Nanobody replacements against an archaeal Mrr domain protein

The surface this nanobody covers is mostly helical, with a stretch of strand and loop alongside, and it mixes hydrophobic and aromatic side chains with charged ones. It belongs to an archaeal restriction endonuclease type IV Mrr domain-containing protein. Every structure here is modelled, and every effect on binding is predicted from those models rather than measured.

The target sequence: MPFARDVQADFEKRVVSYLERRGYRIFDDRAILKDIFGRSFKAKLVIDSNGAKYILVIKNWKRPVGVNVLARYDIILQRLLHSSHLKPNIRGIIIAAPSFSYSAIAYSERVKNYGIIMMLIDSRQIG

The starting nanobody, 113 residues long: DVQLVESGGGLVQPGGSLRLSCAASESISGIPVLAWYRQGPGEQRELVAVITAVGQTDYADSVKGRFTISRDNAKNMVYLLMSNLRPEDTAVYYCNRLRGGPWGQGTQVTVSS

Each candidate makes one or two replacements in the running best, which at first is the starting nanobody. Replacements are always in the binder, whose three variable loops are CDR1, CDR2 and CDR3.

1. Where does Pro32 to Arg, in CDR1, belong: predicted stronger binder, weaker binder, or no change? No change. Proline rests against the target's Val111 and Tyr114. Arginine keeps both, reaches Gln78 and Ile116, and forms a salt bridge with Asp74. Elsewhere, however, binder Thr52 leaves target Ala71, and binder Arg99 loses its hydrogen bond to the backbone of target Tyr114, so gains and losses may cancel. Proline stays.

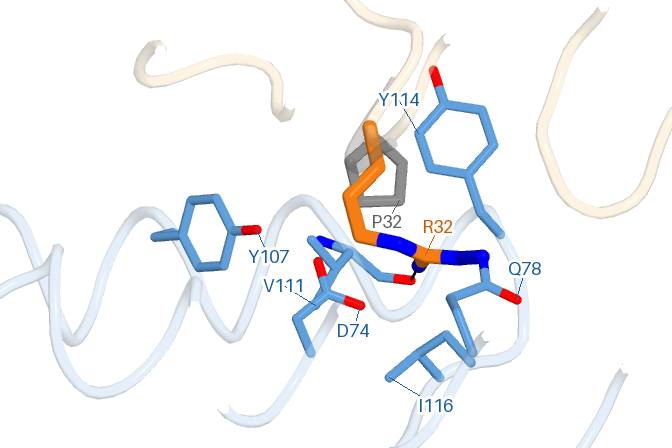
Pro32 to Arg near target Asp74, Gln78, Val111 and Tyr114, with the old side chain gray, the new one orange and target residues blue. The close-ups each come from a single predicted structure, whose polar contacts are dashed; the discussion ignores those that don't recur across predictions.

2. Does Gly30 to Trp in CDR1, with Arg99 to Ile in CDR3, leave predicted binding unchanged? Yes, essentially unchanged. Tryptophan lies against the target's Arg110, which glycine only grazes. Isoleucine gives up arginine's contacts with target Leu81 and the Tyr114 backbone, and meets Gln78 instead. This looks like an even trade, and neither replacement is kept.

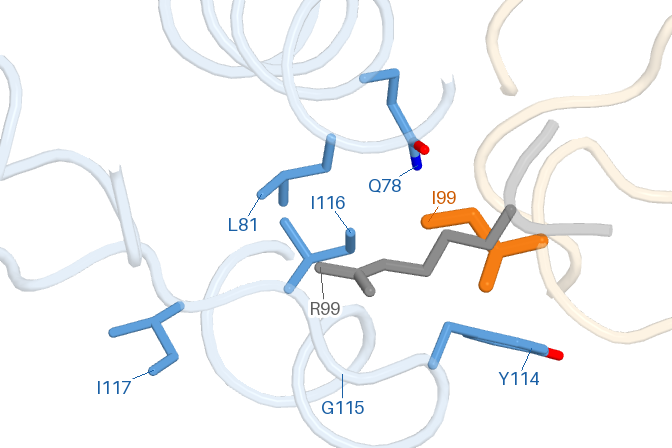
Arg99 to Ile, with target Gln78, Leu81 and Tyr114.

3. True or false: with Ala53 to Tyr, in CDR2, the candidate is predicted to bind less tightly than the running best? False; the two are roughly equal. Alanine hardly reaches the target's Tyr107, whereas tyrosine leans on both Tyr107 and Arg110. Binder Gln56 meanwhile loses its hydrogen bond to the backbone of target Arg72, perhaps offsetting the added packing. Alanine stays.

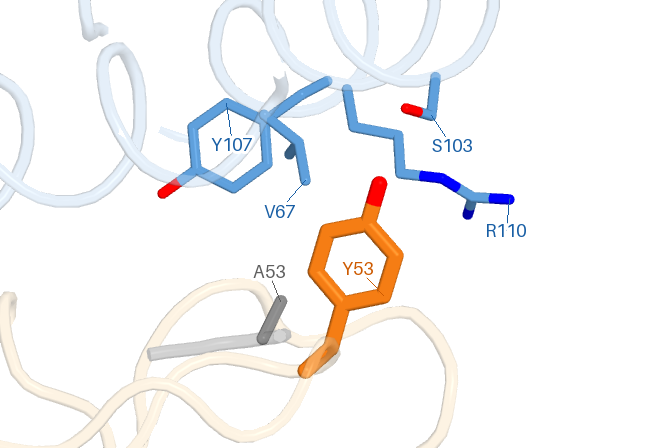
Ala53 to Tyr, with target Val67, Tyr107 and Arg110.

4. Can a candidate with Gly30 to Ser and Arg99 to Gly out-bind the running best? No, it is predicted to tie, and is set aside. Serine, like glycine, only brushes the target's Arg110 and Tyr114. Removing the arginine side chain sacrifices the contacts with target Leu81 and Tyr114, leaving a faint touch on His82. The tie suggests that binder Arg99 contributes little overall.

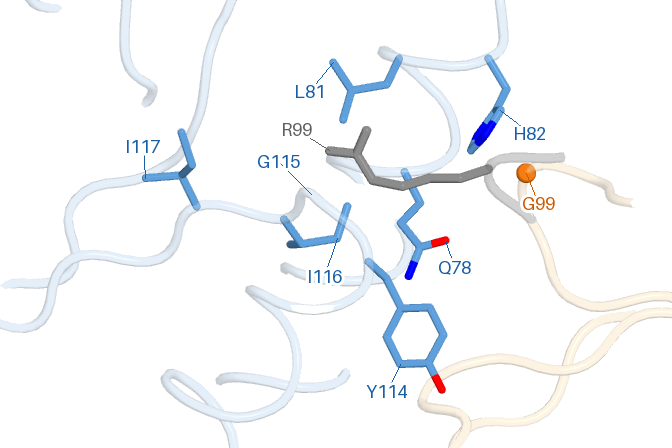
Arg99 to Gly, with target Leu81, His82 and Tyr114.

5. Stronger, weaker or no change: which is the prediction for Pro32 to Gly? No change. Proline's packing against the target's Val111 and Tyr114 gives way to glancing contact with Asp74, Tyr107 and Tyr114. Since both arginine and glycine tie with proline, this position appears tolerant. The running best stands.

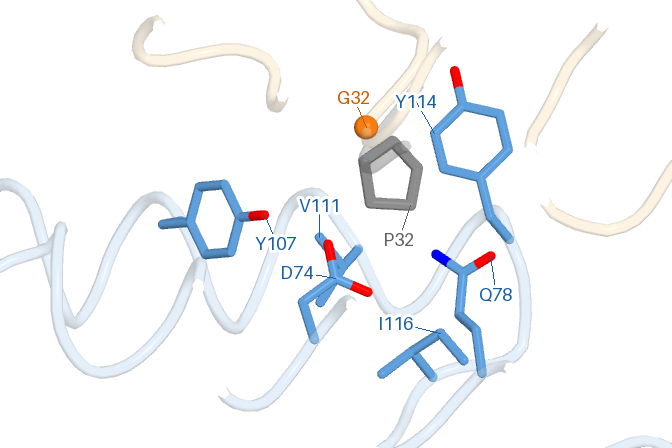
Pro32 to Gly, with target Asp74, Tyr107, Val111 and Tyr114.

6. Do Thr52 to Phe and Asp58 to Gly, both in CDR2, leave binding unchanged? No, predicted binding goes down. Threonine sits against the target's Ala71 and Ile75, while aspartate touches Phe37 and forms a salt bridge with Arg39. The candidate has no reliably modelled position on the target, so its contacts cannot be read. Crowding by the ring or loss of the salt bridge could be responsible, and both replacements are dropped.

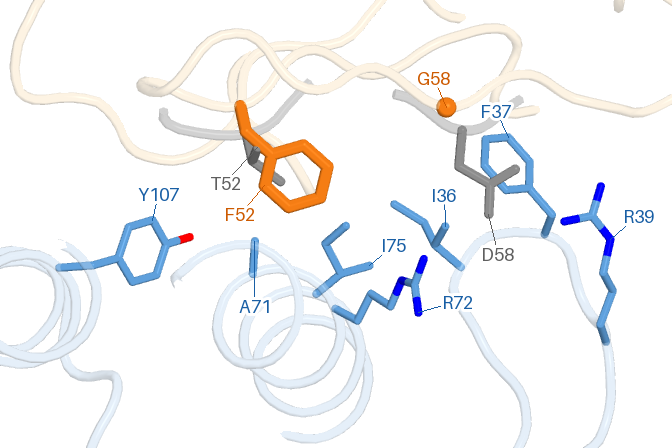
Thr52 to Phe and Asp58 to Gly, with target Phe37, Arg39, Ala71 and Ile75.

7. True or false: Ile31 to Pro in CDR1, with Gln56 to Glu in CDR2, loosens predicted binding? False; the candidate is predicted to bind more tightly and becomes the running best. Proline rests on the target's Tyr114, as isoleucine does. Glutamine's hydrogen bonds to the backbone of target Asn68 and Arg72 give way to glutamate's packing against Ala71 and Arg72 and a salt bridge with that arginine. The backbone of binder Thr57 also gains a hydrogen bond to target Arg72. Charge pairing is a plausible explanation, but the two replacements arrive together and neither can claim the gain alone.

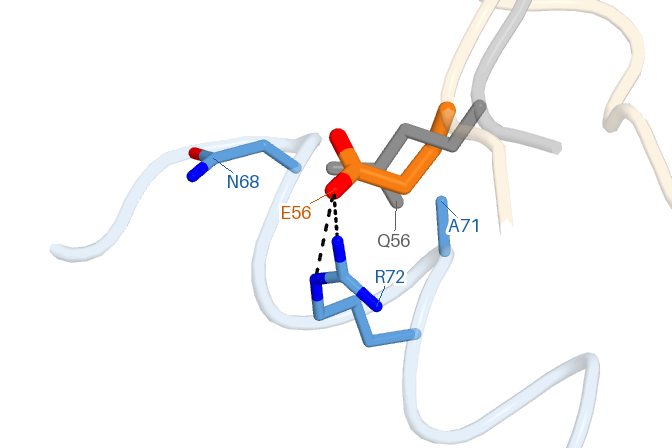
Gln56 to Glu, with target Asn68, Ala71 and Arg72.

8. Can a candidate carrying Asp58 to Trp and Arg99 to Phe out-bind this new running best? No, it is predicted to fall far short, and is discarded. In the running best, Asp58 still engages the target's Phe37 and Arg39, and binder Arg99 now lies against target His82. No trustworthy arrangement emerges for the candidate, so contacts cannot tell us which replacement does the harm.

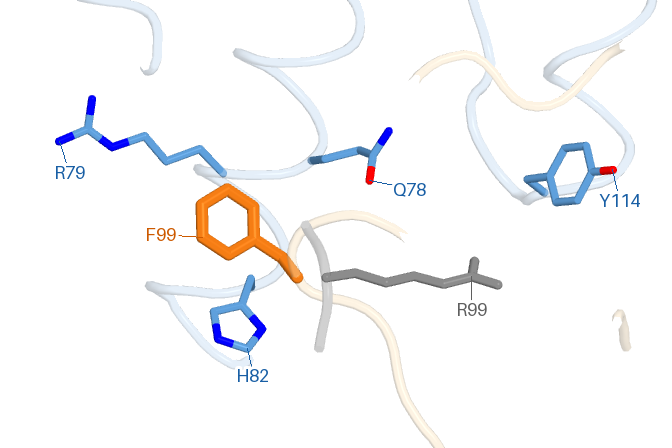
Arg99 to Phe, with target Gln78, Arg79 and His82.

9. How would you sort Arg99 to Phe on its own: stronger binder, weaker binder, or no change? Stronger binder, by prediction, and it is carried forward. Where arginine meets only the target's His82, phenylalanine nestles against Ile36, Gln78, Arg79 and His82. A broad, uncharged ring probably suits this patch, covering nonpolar surface without bringing positive charge near target Arg79. This also points to the tryptophan at binder position 58 as the previous candidate's problem.

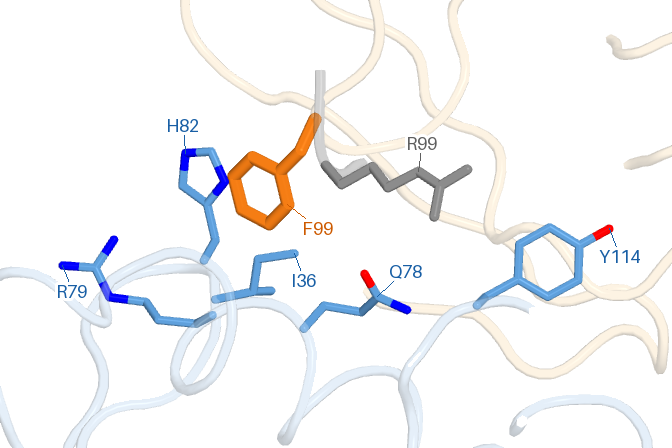
Arg99 to Phe, with target Ile36, Gln78, Arg79 and His82.

10. Does Pro31 to Leu leave binding unchanged? No, computed binding goes down. Proline lies against the target's Tyr114, but leucine finds no lasting partner. Hydrophobicity alone seems insufficient: proline and the original isoleucine both reach the tyrosine, perhaps because they restrict the loop's backbone more than leucine does. Proline stays.

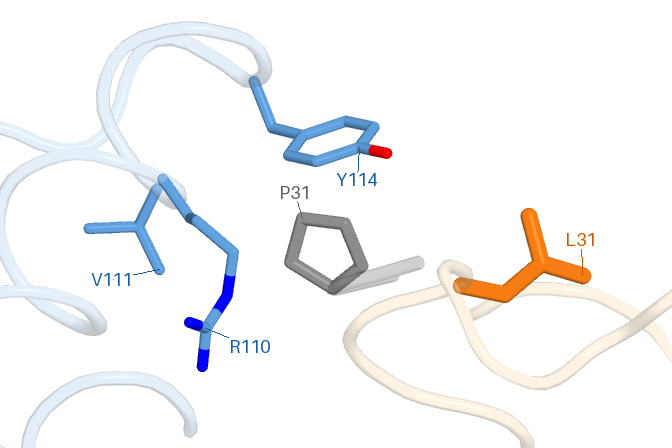
Pro31 to Leu, with target Arg110, Val111 and Tyr114.

11. True or false: Val54 to Phe, in CDR2, gives a looser predicted binder than the running best? True, it is expected to bind less tightly. Both side chains contact the target's Val67 and Tyr107. Binder Val50 gains contact with target Phe37, but binder Glu56 loses its packing and salt bridge with target Arg72. The larger ring may shift the loop enough to separate the charges, and valine is retained.

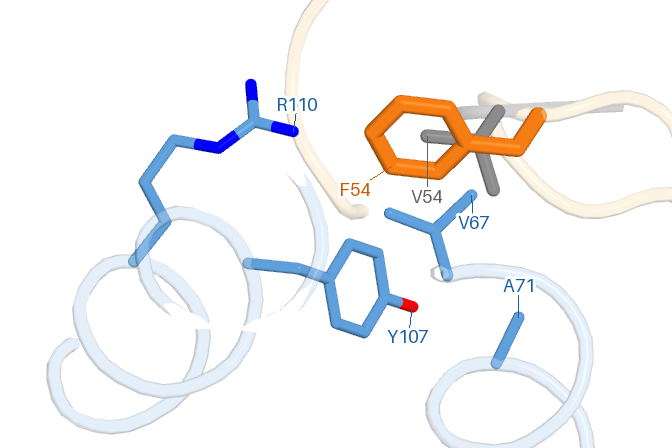
Val54 to Phe, with target Val67, Ala71 and Tyr107.

12. Can the Pro31 to Glu candidate out-bind the running best? No, its predicted binding falls far short. Glutamate only skims the target's Tyr114, and a new contact between binder Val50 and target Phe37 does not compensate. A flexible, charged side chain is probably a poor substitute for proline against an aromatic ring, though the contacts do not explain so large a drop. Proline again stays.

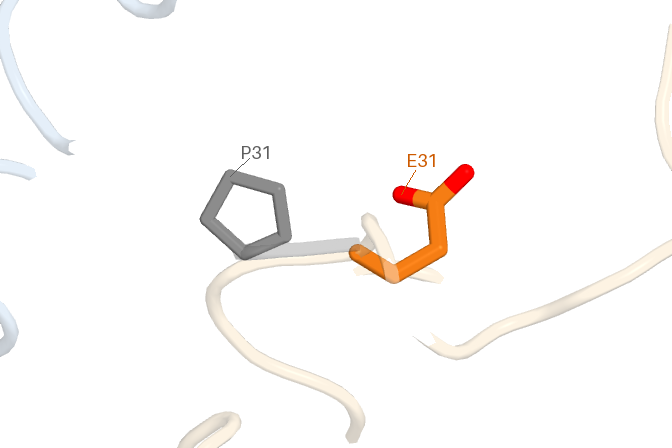
Pro31 to Glu, with the old binder laid onto the new pose and no target residue near enough to draw.

13. Which bin takes Thr52 to Asn with Glu56 to Gln: stronger, weaker or no change? Weaker, in the prediction. Asparagine loses threonine's snug contact with the target's Ala71 and Ile75, and neutral glutamine cannot keep the salt bridge to Arg72; both merely graze the target. Binder Val54 also slips from target Val67 and Tyr107 to Ala71. This part of CDR2 seems to lose its seating, through either replacement or both, and neither is kept.

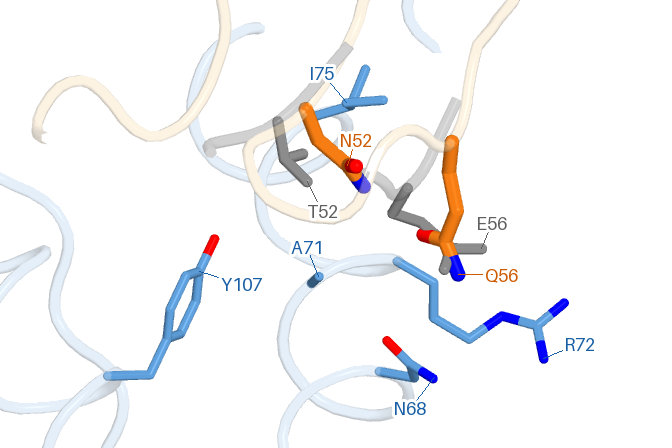
Glu56 to Gln and Thr52 to Asn, with target Asn68, Ala71, Arg72 and Ile75.

14. Does Thr57 to Tyr in CDR2, with Phe99 to Thr, leave binding unchanged? No, modelled binding goes down, and the pair is dropped. With tyrosine, the backbone hydrogen bond to the target's Arg72 disappears. Threonine at position 99 keeps target Gln78 and His82 but misses Ile36 and Arg79. Either loss could matter, despite an added contact between binder Val50 and target Phe37.

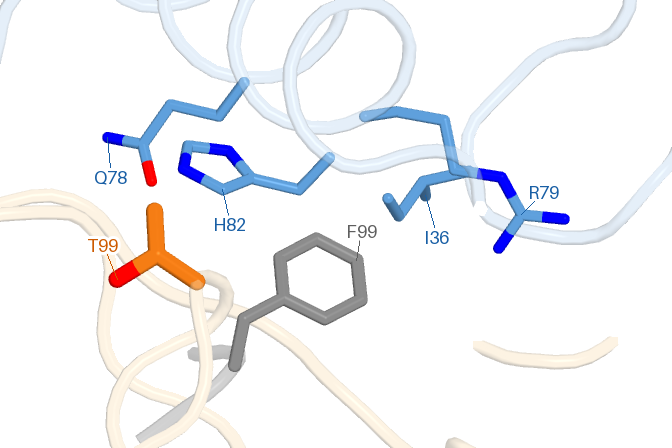
Phe99 to Thr, with target Ile36, Gln78, Arg79 and His82.

15. True or false: the Phe99 to Val candidate is predicted to bind less tightly than the running best? True, and by a wide margin. Valine touches the target's Gln78 and His82 but is apparently too small to span the patch to Ile36 and Arg79. As the only replacement, it shows how much the prediction depends on phenylalanine, which stays.

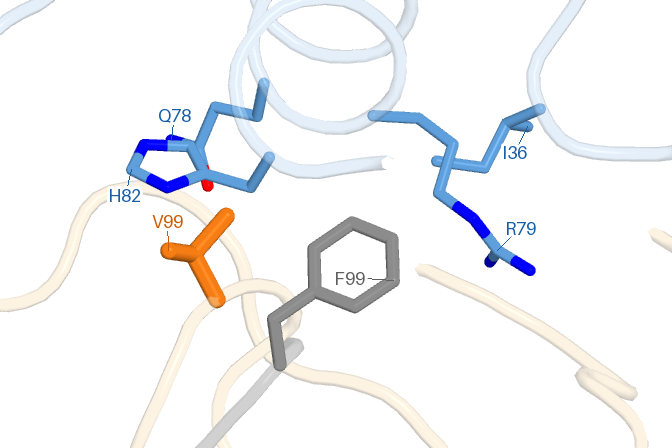
Phe99 to Val, with target Ile36, Gln78, Arg79 and His82.

16. Can a candidate with Tyr59 to Trp, in CDR2, and Phe99 to Leu out-bind the running best? No, it is predicted to fall short, and is not kept. Tryptophan preserves the backbone hydrogen bond to the target's Arg39, and binder Lys64 no longer sits near that like charge. Leucine, however, retains only target Gln78 and His82, which may explain the decline, although tryptophan's effect is not isolated. The contacts leave unexplained why valine, with the same partners, fares worse still.

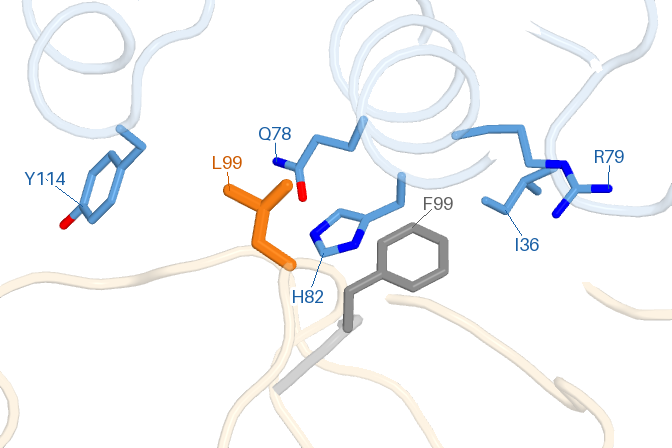
Phe99 to Leu, with target Ile36, Gln78, Arg79 and His82.

The best design overall is candidate 9, carrying Ile31 to Pro, Gln56 to Glu and Arg99 to Phe. It is predicted to bind far better than the starting nanobody, with moderate confidence in the modelled interface.

Its sequence: DVQLVESGGGLVQPGGSLRLSCAASESISGPPVLAWYRQGPGEQRELVAVITAVGETDYADSVKGRFTISRDNAKNMVYLLMSNLRPEDTAVYYCNRLFGGPWGQGTQVTVSS

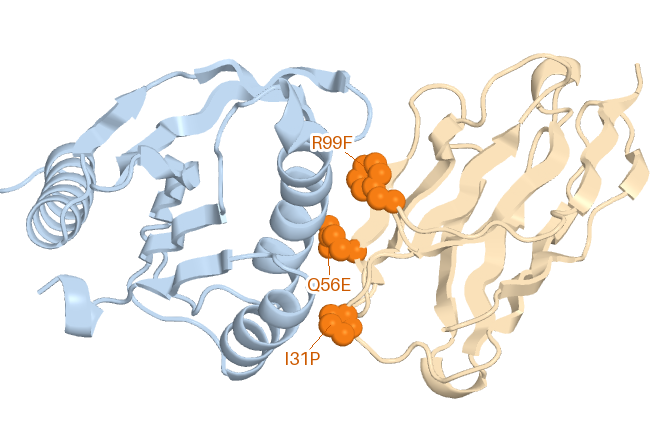
The whole final complex, with the target pale blue, the binder pale orange and the side chains that differ from the start as orange spheres.

What, then, does this target want from a binder? The predictions favor phenylalanine at binder position 99, spanning the target's Ile36, Gln78, Arg79 and His82, and proline at position 31 against target Tyr114. In CDR2 they favor compact side chains, with Thr52 on target Ala71 and Ile75, and Val54 on target Val67 and Tyr107. They also favor acids facing the target's arginines, Glu56 toward Arg72 and Asp58 toward Arg39, although positions 52, 56 and 58 are tested only in paired replacements. The binder's framework adds untested support, with Leu47 and Ala60 on target Phe37, and Asp61 paired with target Arg39.

The predictions argue against smaller substitutes for the binder's Phe99, leucine or glutamate at 31, and bulky rings at 54 or 58. Extra contacts at binder positions 30, 32 and 53 bring no clear predicted gain, so weigh each new contact against what the rest of the interface gives up.